# Mutating a minibinder against V-type proton ATPase subunit E

The target is V-type proton ATPase subunit E from the PVC group.

Target sequence: MAEELKHLIEQIQKEGVEKANEQAETIISQAKGKAAKIIAEAEEKSNAALAKAKTESEAFAERSVKTLEQAARDLLITVGQGCEKVVTAVLGKEVDGALSGNVLEKMITSAVAMGSGSVQLVVSENDKAALTSYCASIAKSSGQSIELTSDSEILSGFKVSFKDKNVYLDYTGEAVAEALATFLRPELAKTVSVVAREQLTNA

Starting binder: SNPFEVPMYFIDPNDKDNGGFKVVTMRFLPNGNDEEEAGRSVASQVTDDEEEKEELVEYLKKEVRFWRMIFRILLPKL

This is the structural model for those sequences.
């Protein structure tokens, strides 16, 4: 009886220790599993954040390149337009100087001769005073009626219309200068190309 | 080989952006014989009436010759 009870007690203690060890292993295993899951989730979020940042950085770089290309194109257009305006302004001053005296009178005579009957001429205020006698002389010799008026917006040259036609003709210094600038543009492009090559070779 | 380009103004009540004028660019060679081609190109843009077109072509040939004279006078001075 005493030996049987002792053996039973030892068996209960052995099973109790084994059960406690099994429970401890289960707790440790579950804790390791939770830790592994936490690490795996953190790595996944980190990798996703890095992938997203890389994608956003590449999209930003691509948009930035396109924006710079558009800005460069707009700058070249603006500079080209500025250069054209400067050339036209320089030609305008030279044409205004050239459209005076005998040159202007020859142009008016030739223009009036292109039509018949009544002619309307519009000139600058300064040229009106100088051309009044000349236009009267033309009208007398040709038998045409010439109406000479002035416009404060005209700096040089003239506009002409024939009252029997549905056209008017713009021979103002501005119009002549613009036509010359258009004609000379290819020659100016050649000159710019030569100067550009000289700058590159002398650098 | 570079043509001259000049604007031609024709009365057009429907084109209010230019004060009731239709603007057509006339292109011609400075030393060519293309005044009829230049005039006909402009005239075809202005009217479909063949009688008006032929009258306009003869007028526009005079315009080409006038511009050639102007440029011949002015280009040496520039």
């Amino acid at each position: 009886m005493a030996e049987e009870l002792k053996h039973l007690i030892e068996q209960i203690q052995k099973e109790g220790v084994e059960k406690a060890n099994e429970q401890a292993e289960t707790i440790i295993s579950q804790a390791k599993g939770k830790a592994a899951k936490i690490i795996a989730e953190a790595e996944e979020k980190s990798n996703a954040a890095l992938a997203k940042a890389k994608t956003e950085s590449e999209a930003f770089a691509e948009r930035s390149v396109k924006t710079l290309e558009q800005a460069a194109r707009d700058l070249l257009i603006t500079v080209g337009q500025g250069c054209e305006k400067v050339v036209t302004a320089v030609l305008g001053k030279e044409v205004d100087g050239a459209l005076s005296g005998n040159v202007l009178e020859k142009m008016i005579t030739s223009a009036v001769a292109m039509g018949s009957g009544s002619v309307q001429l519009v000139v600058s205020e300064n040229d009106k005073a100088a051309l009044t006698s000349y236009c009267a002389s033309i009208a007398k010799s040709s038998g045409q009626s010439i109406e000479l008026t002035s416009d404060s917006e005209i700096l040089s040259g003239f506009k002409v219309s024939f009252k029997d036609k549905n056209v008017y003709l713009d021979y103002t210094g501005e119009a002549v200068a613009e036509a010359l600038a258009t004609f000379l543009r290819p020659e100016l492009a050649k000159t710019v190309s030569v100067v550009a090559r000289e700058q590159l070779t002398n650098a | 080989s570079n043509p001259f380009e000049v604007p031609m103004y024709f009365i057009d009540p429907n084109d209010k952006d230019n004060g009731g004028f239709k603007v057509v660019t006339m292109r011609f060679l400075p030393n060519g014989n293309d005044e009829e081609e230049a005039g006909r190109s402009v005239a075809s843009q202005v009217t479909d009436d063949e009688e008006e077109k032929e009258e306009l072509v003869e007028y526009l040939k005079k315009e080409v010759r006038f511009w050639r004279m102007i440029f011949r006078i002015l280009l040496p001075k520039l």

None of these binders has been made or tested, so every structure and binding effect is a prediction.

## The binder's strands and second helix

Round 1 pairs F10V with F66M, and the predicted verdict is inconsequential. In the binder's first strand, Phe10 rests on target Val167, whereas valine finds no steady partner. In its second helix, Met66 keeps the phenylalanine's contacts with target Met107, Ala111 and Tyr171 but not Ser110 or Met114. The mutations may both be neutral or may cancel. The starting design remains the reference, the best design so far, on which each round builds.

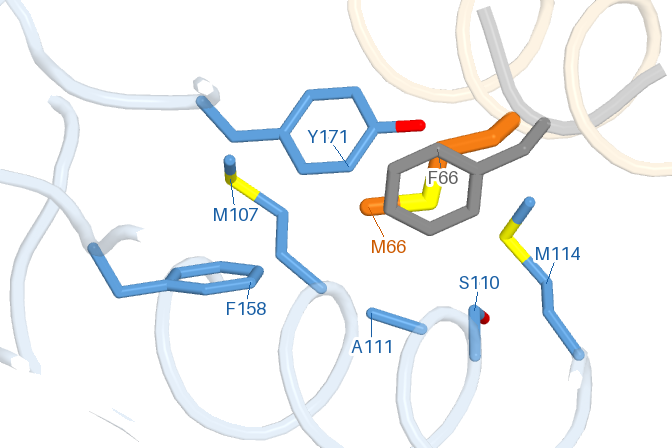
F66M beside target Met107, Met114 and Tyr171, with the old side chain gray, the new one orange and target residues blue. These views use one predicted model apiece and draw its polar contacts as dashes; the text follows the consensus of the predictions, so the two can differ.

With F4N and L74R in round 2, predicted affinity falls sharply. In the reference, binder Phe4 lies against target Phe183, and binder Leu74 against target Leu99. The variant cannot be placed reliably, so its contacts are unknown. Polar or charged groups plausibly suit these hydrophobic partners poorly, but either mutation could be responsible.

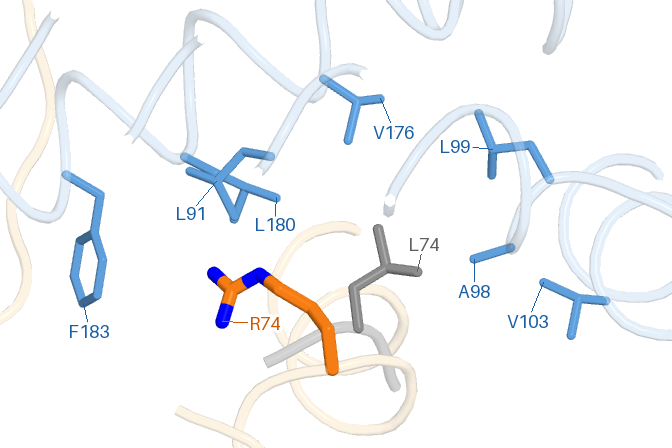
L74R among target residues including Leu99, Val103 and Leu180.

In round 3, the modeled complex suggests that F21Y does not appreciably change binding. Either ring, projecting from the binder's second strand, meets target Tyr168, so the added hydroxyl seems to offer little. Elsewhere, binder Leu78 gains target Leu91 while binder Met69 loses target Ser110. The reference stands.

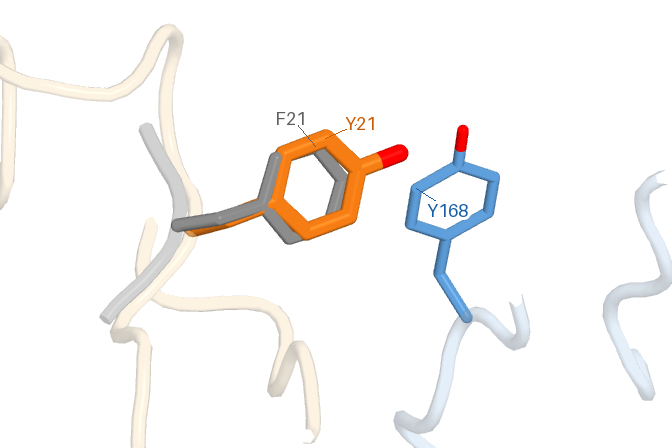
F21Y next to target Tyr168.

## The helix along the target's hydrophobic face

Round 4's E63V variant is predicted to perform better against the target than the reference. Binder Glu63 touches target Met114 and Leu169 and hydrogen-bonds to Tyr171. Valine keeps only Leu169, which binder Met8 now also reaches. Removing a charge from largely hydrophobic surroundings may be worth more than the lost hydrogen bond. E63V is carried forward.

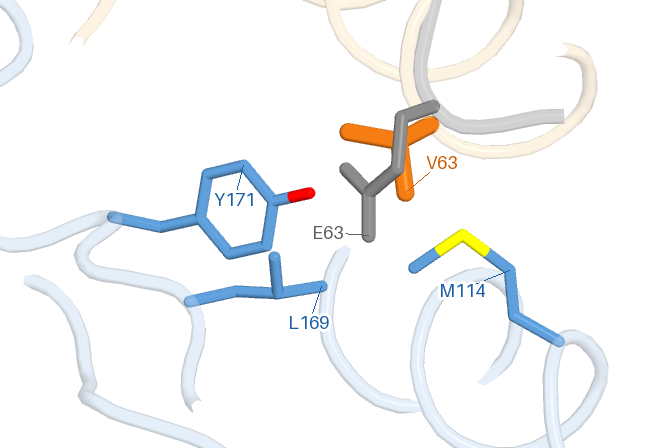
E63V with target Met114, Leu169 and Tyr171.

According to the structural model, F71E with L78W, in round 5, greatly decreases binding. Binder Phe71 normally covers target Ala179 and Leu180, and the binder's terminal Leu78 meets target Leu91 and Glu94. No dependable arrangement emerges for the variant. A carboxylate on a nonpolar patch is a likely cost, though the bulky tryptophan could also contribute. Neither is kept.

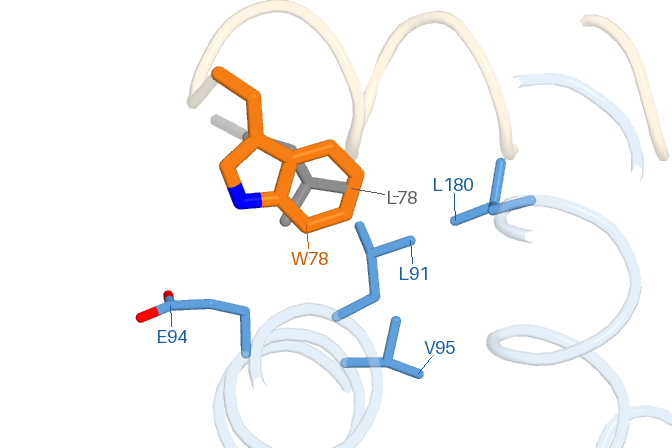
L78W near target Leu91, Glu94, Val95 and Leu180.

I'd call W67V, in round 6, a loser for predicted binding. Binder Trp67 spans target Tyr171 and Val176, while valine reaches only Tyr171. The large indole apparently fills space that a short side chain leaves open, and the reference keeps it.

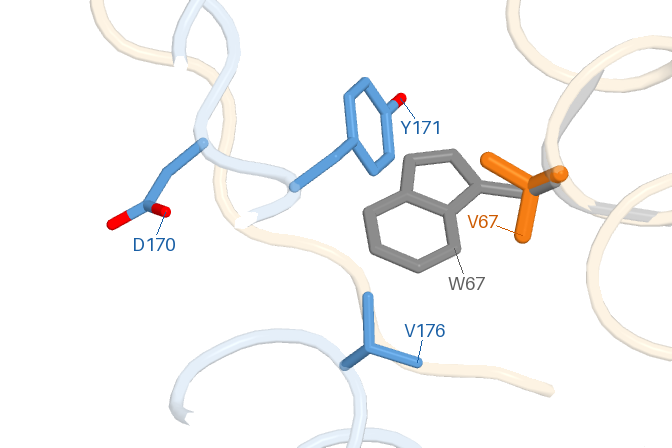
W67V beside target Asp170, Tyr171 and Val176.

Round 7 tries K62V, and the computed effect is negligible. Binder Lys62 leans on target Met114, which valine only grazes. That contact seems to matter little, and the reference is unchanged.

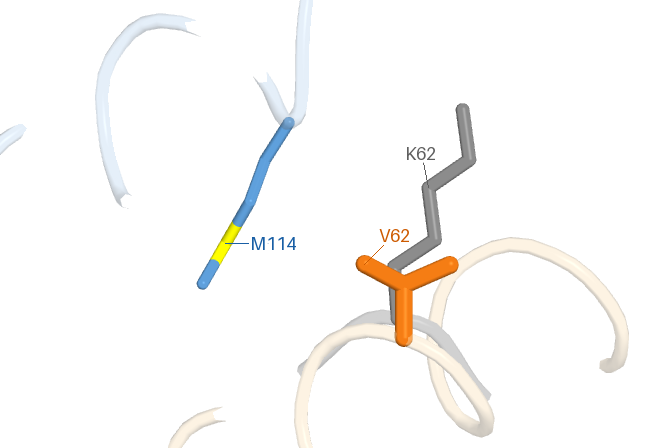
K62V next to target Met114.

With F66M alone in round 8, predicted affinity rises. At binder position 66, both side chains touch target Met107, Ser110, Ala111, Met114 and Tyr171, so the list of partners does not explain the gain. Flexible methionine may settle among them more comfortably than a rigid ring. In round 1, F10V may have masked this benefit, or the benefit may depend on E63V. F66M joins E63V in the reference.

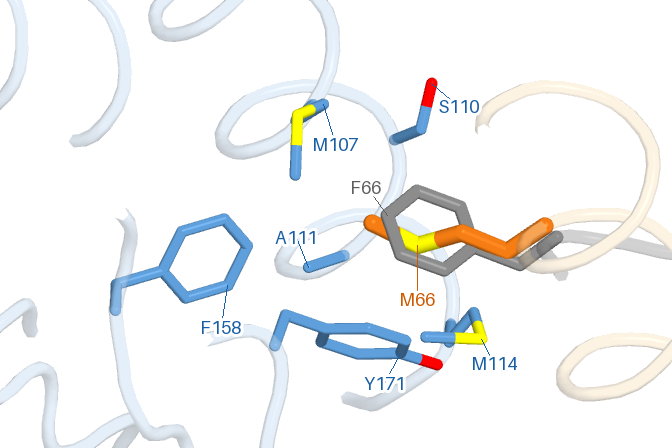
F66M amid target Met107, Ser110, Ala111, Met114, Phe158 and Tyr171.

For round 9, the modeled complex suggests that F21L leaves binding much as it is. Leucine only brushes target Tyr168, where the phenylalanine sits firmly, and binder Asn2 loses a hydrogen bond to the backbone of target Phe183. Together with F21Y, this points to a tolerant position. The binder keeps Phe21.

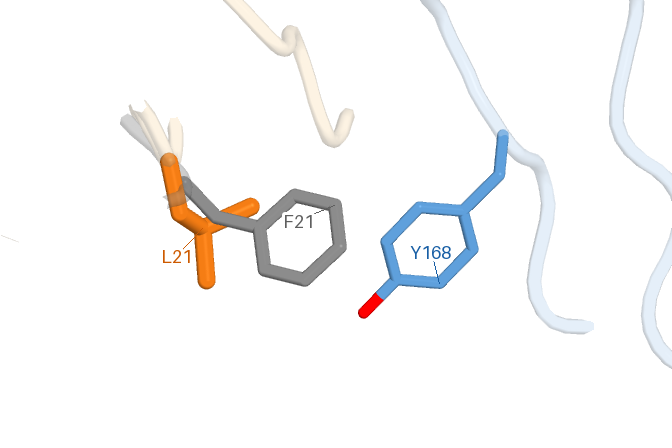
F21L beside target Tyr168.

Round 10 combines V63Y and I70V, and the variant performs far worse than the reference in the prediction. Binder Tyr63 adds target Met114 and Tyr171 to the existing Leu169 contact. Shortening binder Ile70 preserves target Met107 but gives up Tyr171 and Val176. Crowding at one position, a gap at the other, or both could explain the drop.

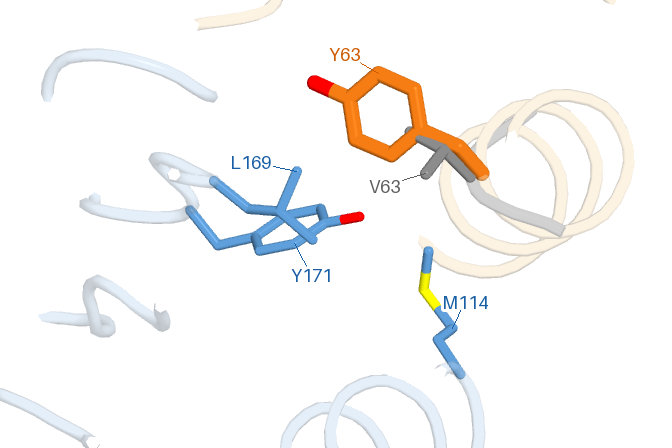
V63Y with target Met114, Leu169 and Tyr171.

According to the model, round 11's M66W and W67Y strongly decrease binding. Binder Trp66 retains the methionine's partners and adds target Phe158, while binder Tyr67 holds target Tyr171 but loses Val176. Along the helix, binder Tyr59, Lys62 and Ile70 lose target Phe162, Met114 and Tyr171, respectively. An oversized residue at 66 may displace its neighbors, although the smaller ring at 67 could share the blame.

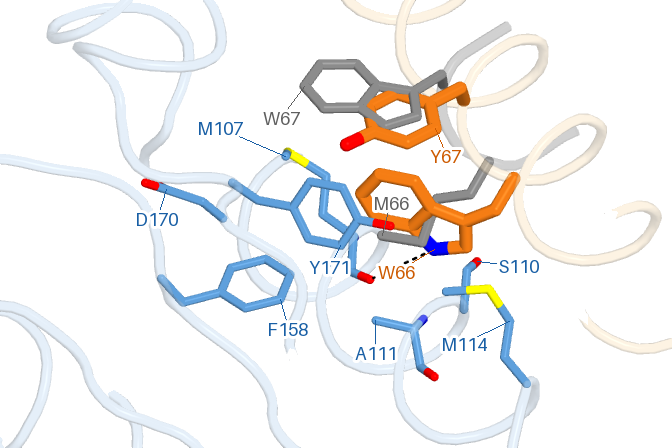
M66W and W67Y among target residues including Met107, Met114, Phe158 and Tyr171.

I'd call round 12's pair, W67V and I73L, a heavy loser for predicted binding. In the reference, binder Trp67 contacts target Tyr171 and Val176, and binder Ile73 contacts target Val103 and Lys106. The variant's placement is too uncertain to interpret. W67V is already unfavorable in round 6, but the reference has since changed, so the larger loss cannot simply be assigned to I73L.

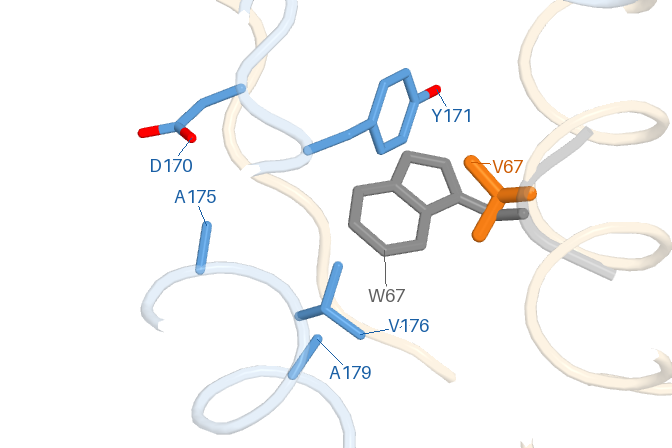
W67V near target Tyr171, Ala175, Val176 and Ala179.

## The strand pairing and the neighboring helix

Round 13 introduces I11Y, with a predicted verdict of no real consequence. Isoleucine and tyrosine both lie against target Asn166 and form a backbone-to-backbone hydrogen bond with it. Such a bond needs no particular side chain, which probably explains the tolerance. The binder retains Ile11.

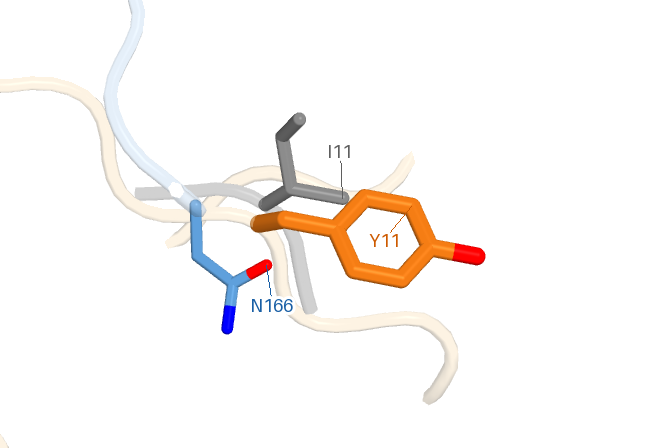
I11Y next to target Asn166.

With I70W in round 14, expected affinity falls steeply. Binder Ile70 fits against target Met107, Tyr171 and Val176, whereas tryptophan keeps Met107 and trades the others for Lys106. Binder Val63 gains target Met114, but binder Met66 and Ile73 lose target Met107 and Lys106, respectively. The indole appears too large for the site and seems to unsettle the surrounding packing.

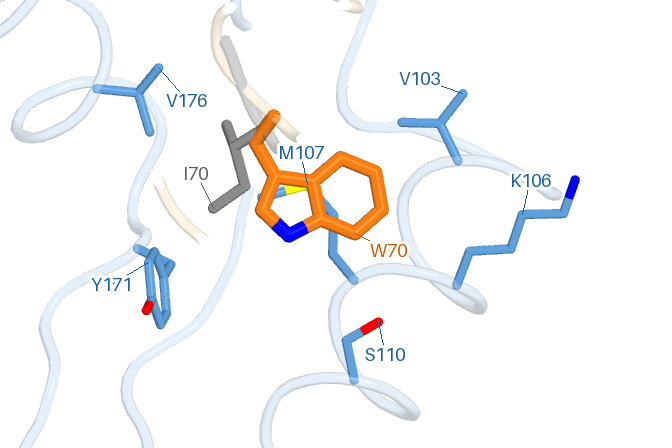
I70W amid target residues including Lys106, Met107, Tyr171 and Val176.

In round 15, the modeled complex suggests that E5I with V63F loosens binding. Binder Glu5, in the first strand, only skims target Ala179 and Thr182, while isoleucine settles on Thr182. Binder Phe63 reaches target Met114, Phe162 and Val167 as well as Leu169. These added contacts do not explain the loss. Both variants with a ring at 63 fare poorly, hinting at crowding, but each carries a second mutation.

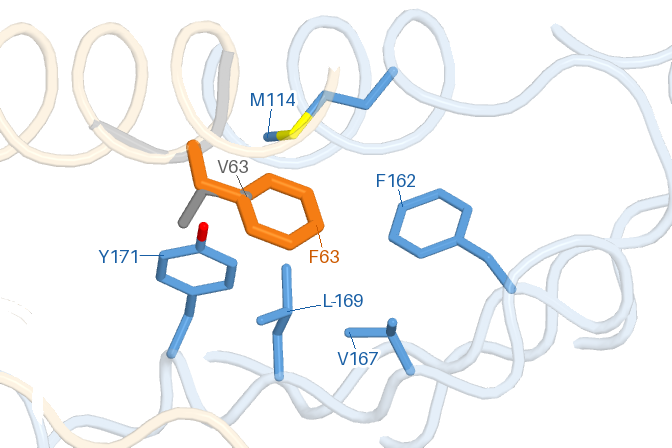
V63F with target Met114, Phe162, Val167, Leu169 and Tyr171.

Round 16's I11Q variant is predicted to perform on par with the reference. Glutamine preserves both the packing and the backbone hydrogen bond with target Asn166, though binder Asn2 loses its bond to the backbone of target Phe183. Position 11 thus seems to accept aliphatic, aromatic and polar side chains. The mutation is not adopted.

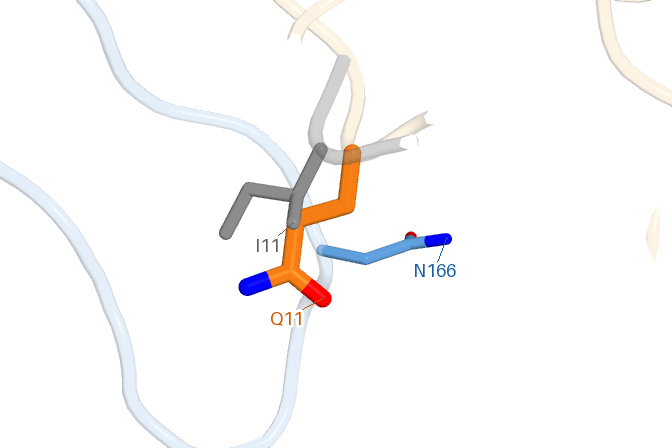
I11Q beside target Asn166.

## The flanks of the helical contact

According to the structural model, K77M in round 17 leaves binding essentially unaffected. Near the end of the binder's helix, Lys77 makes glancing contact with target Ala98 and Val103, and methionine sits more fully on Ala98. This peripheral contact may be too small to matter, and the reference stays.

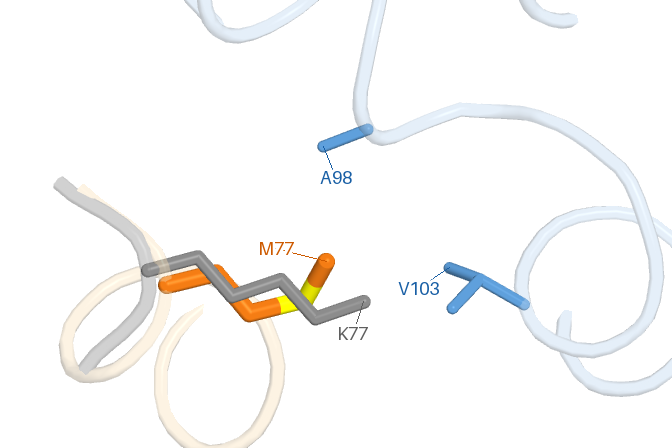
K77M near target Ala98 and Val103.

I'd call round 18's combination, F4I and Y59F, a winner for predicted binding. Binder Ile4 retains just a trace of the phenylalanine's contact with target Phe183. Binder Phe59 keeps the tyrosine's target partners, Phe162, Lys165 and Val167, and adds Met114. Binder Met69, Phe71 and Leu78 also gain target Lys106, Phe183 and Leu180, respectively. Losing the hydroxyl may suit the mostly nonpolar site at 59, and a smaller residue at 4 may let the helix approach target Phe183. Neither effect is isolated, and both mutations are carried forward.

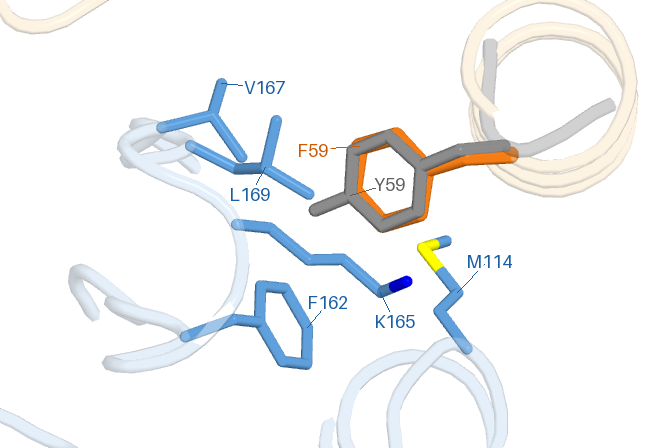
Y59F with target Met114, Phe162, Lys165, Val167 and Leu169.

## The whole interface

The best design overall carries F4I, Y59F, E63V and F66M. It ranks far above the start in predicted binding, and its interface is modeled with confidence.

Final binder: SNPIEVPMYFIDPNDKDNGGFKVVTMRFLPNGNDEEEAGRSVASQVTDDEEEKEELVEFLKKVVRMWRMIFRILLPKL

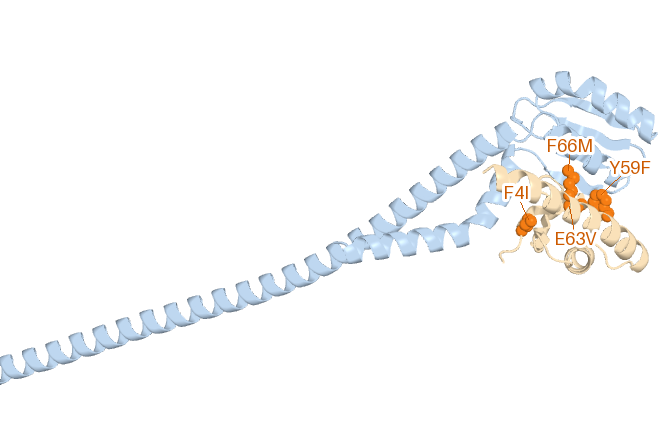
The final complex, with the target pale blue, the binder pale orange and the side chains that differ from the start as orange spheres.

The predictions favor a binder whose second helix presents closely fitted hydrophobic side chains to the target surface around Met107, Met114, Leu169, Tyr171 and Val176. The clearest preferences come from single mutations in the binder: valine over glutamate at 63, methionine over phenylalanine at 66, tryptophan over valine at 67 and isoleucine over tryptophan at 70. Binder Phe59 and Ile4 are favored as a pair. Binder Phe71, Ile73 and Leu74 extend the hydrophobic face and seem worth preserving, although the evidence comes only from double mutations.

Beside the helix, the binder's first strand pairs with the target through backbone hydrogen bonds, from Tyr9 to target Tyr168 and from Ile11 to target Asn166. Binder positions 11, 21, 62 and 77 tolerate the substitutions tried without benefiting from them.

The predictions argue against shrinking binder Trp67 or placing a bulky ring at 70. More tentatively, they disfavor charges at 71 and 74, rings at 63, tryptophan at 66 and a shorter side chain at 70. They favor a size and polarity matched to each site over simply touching more of the target.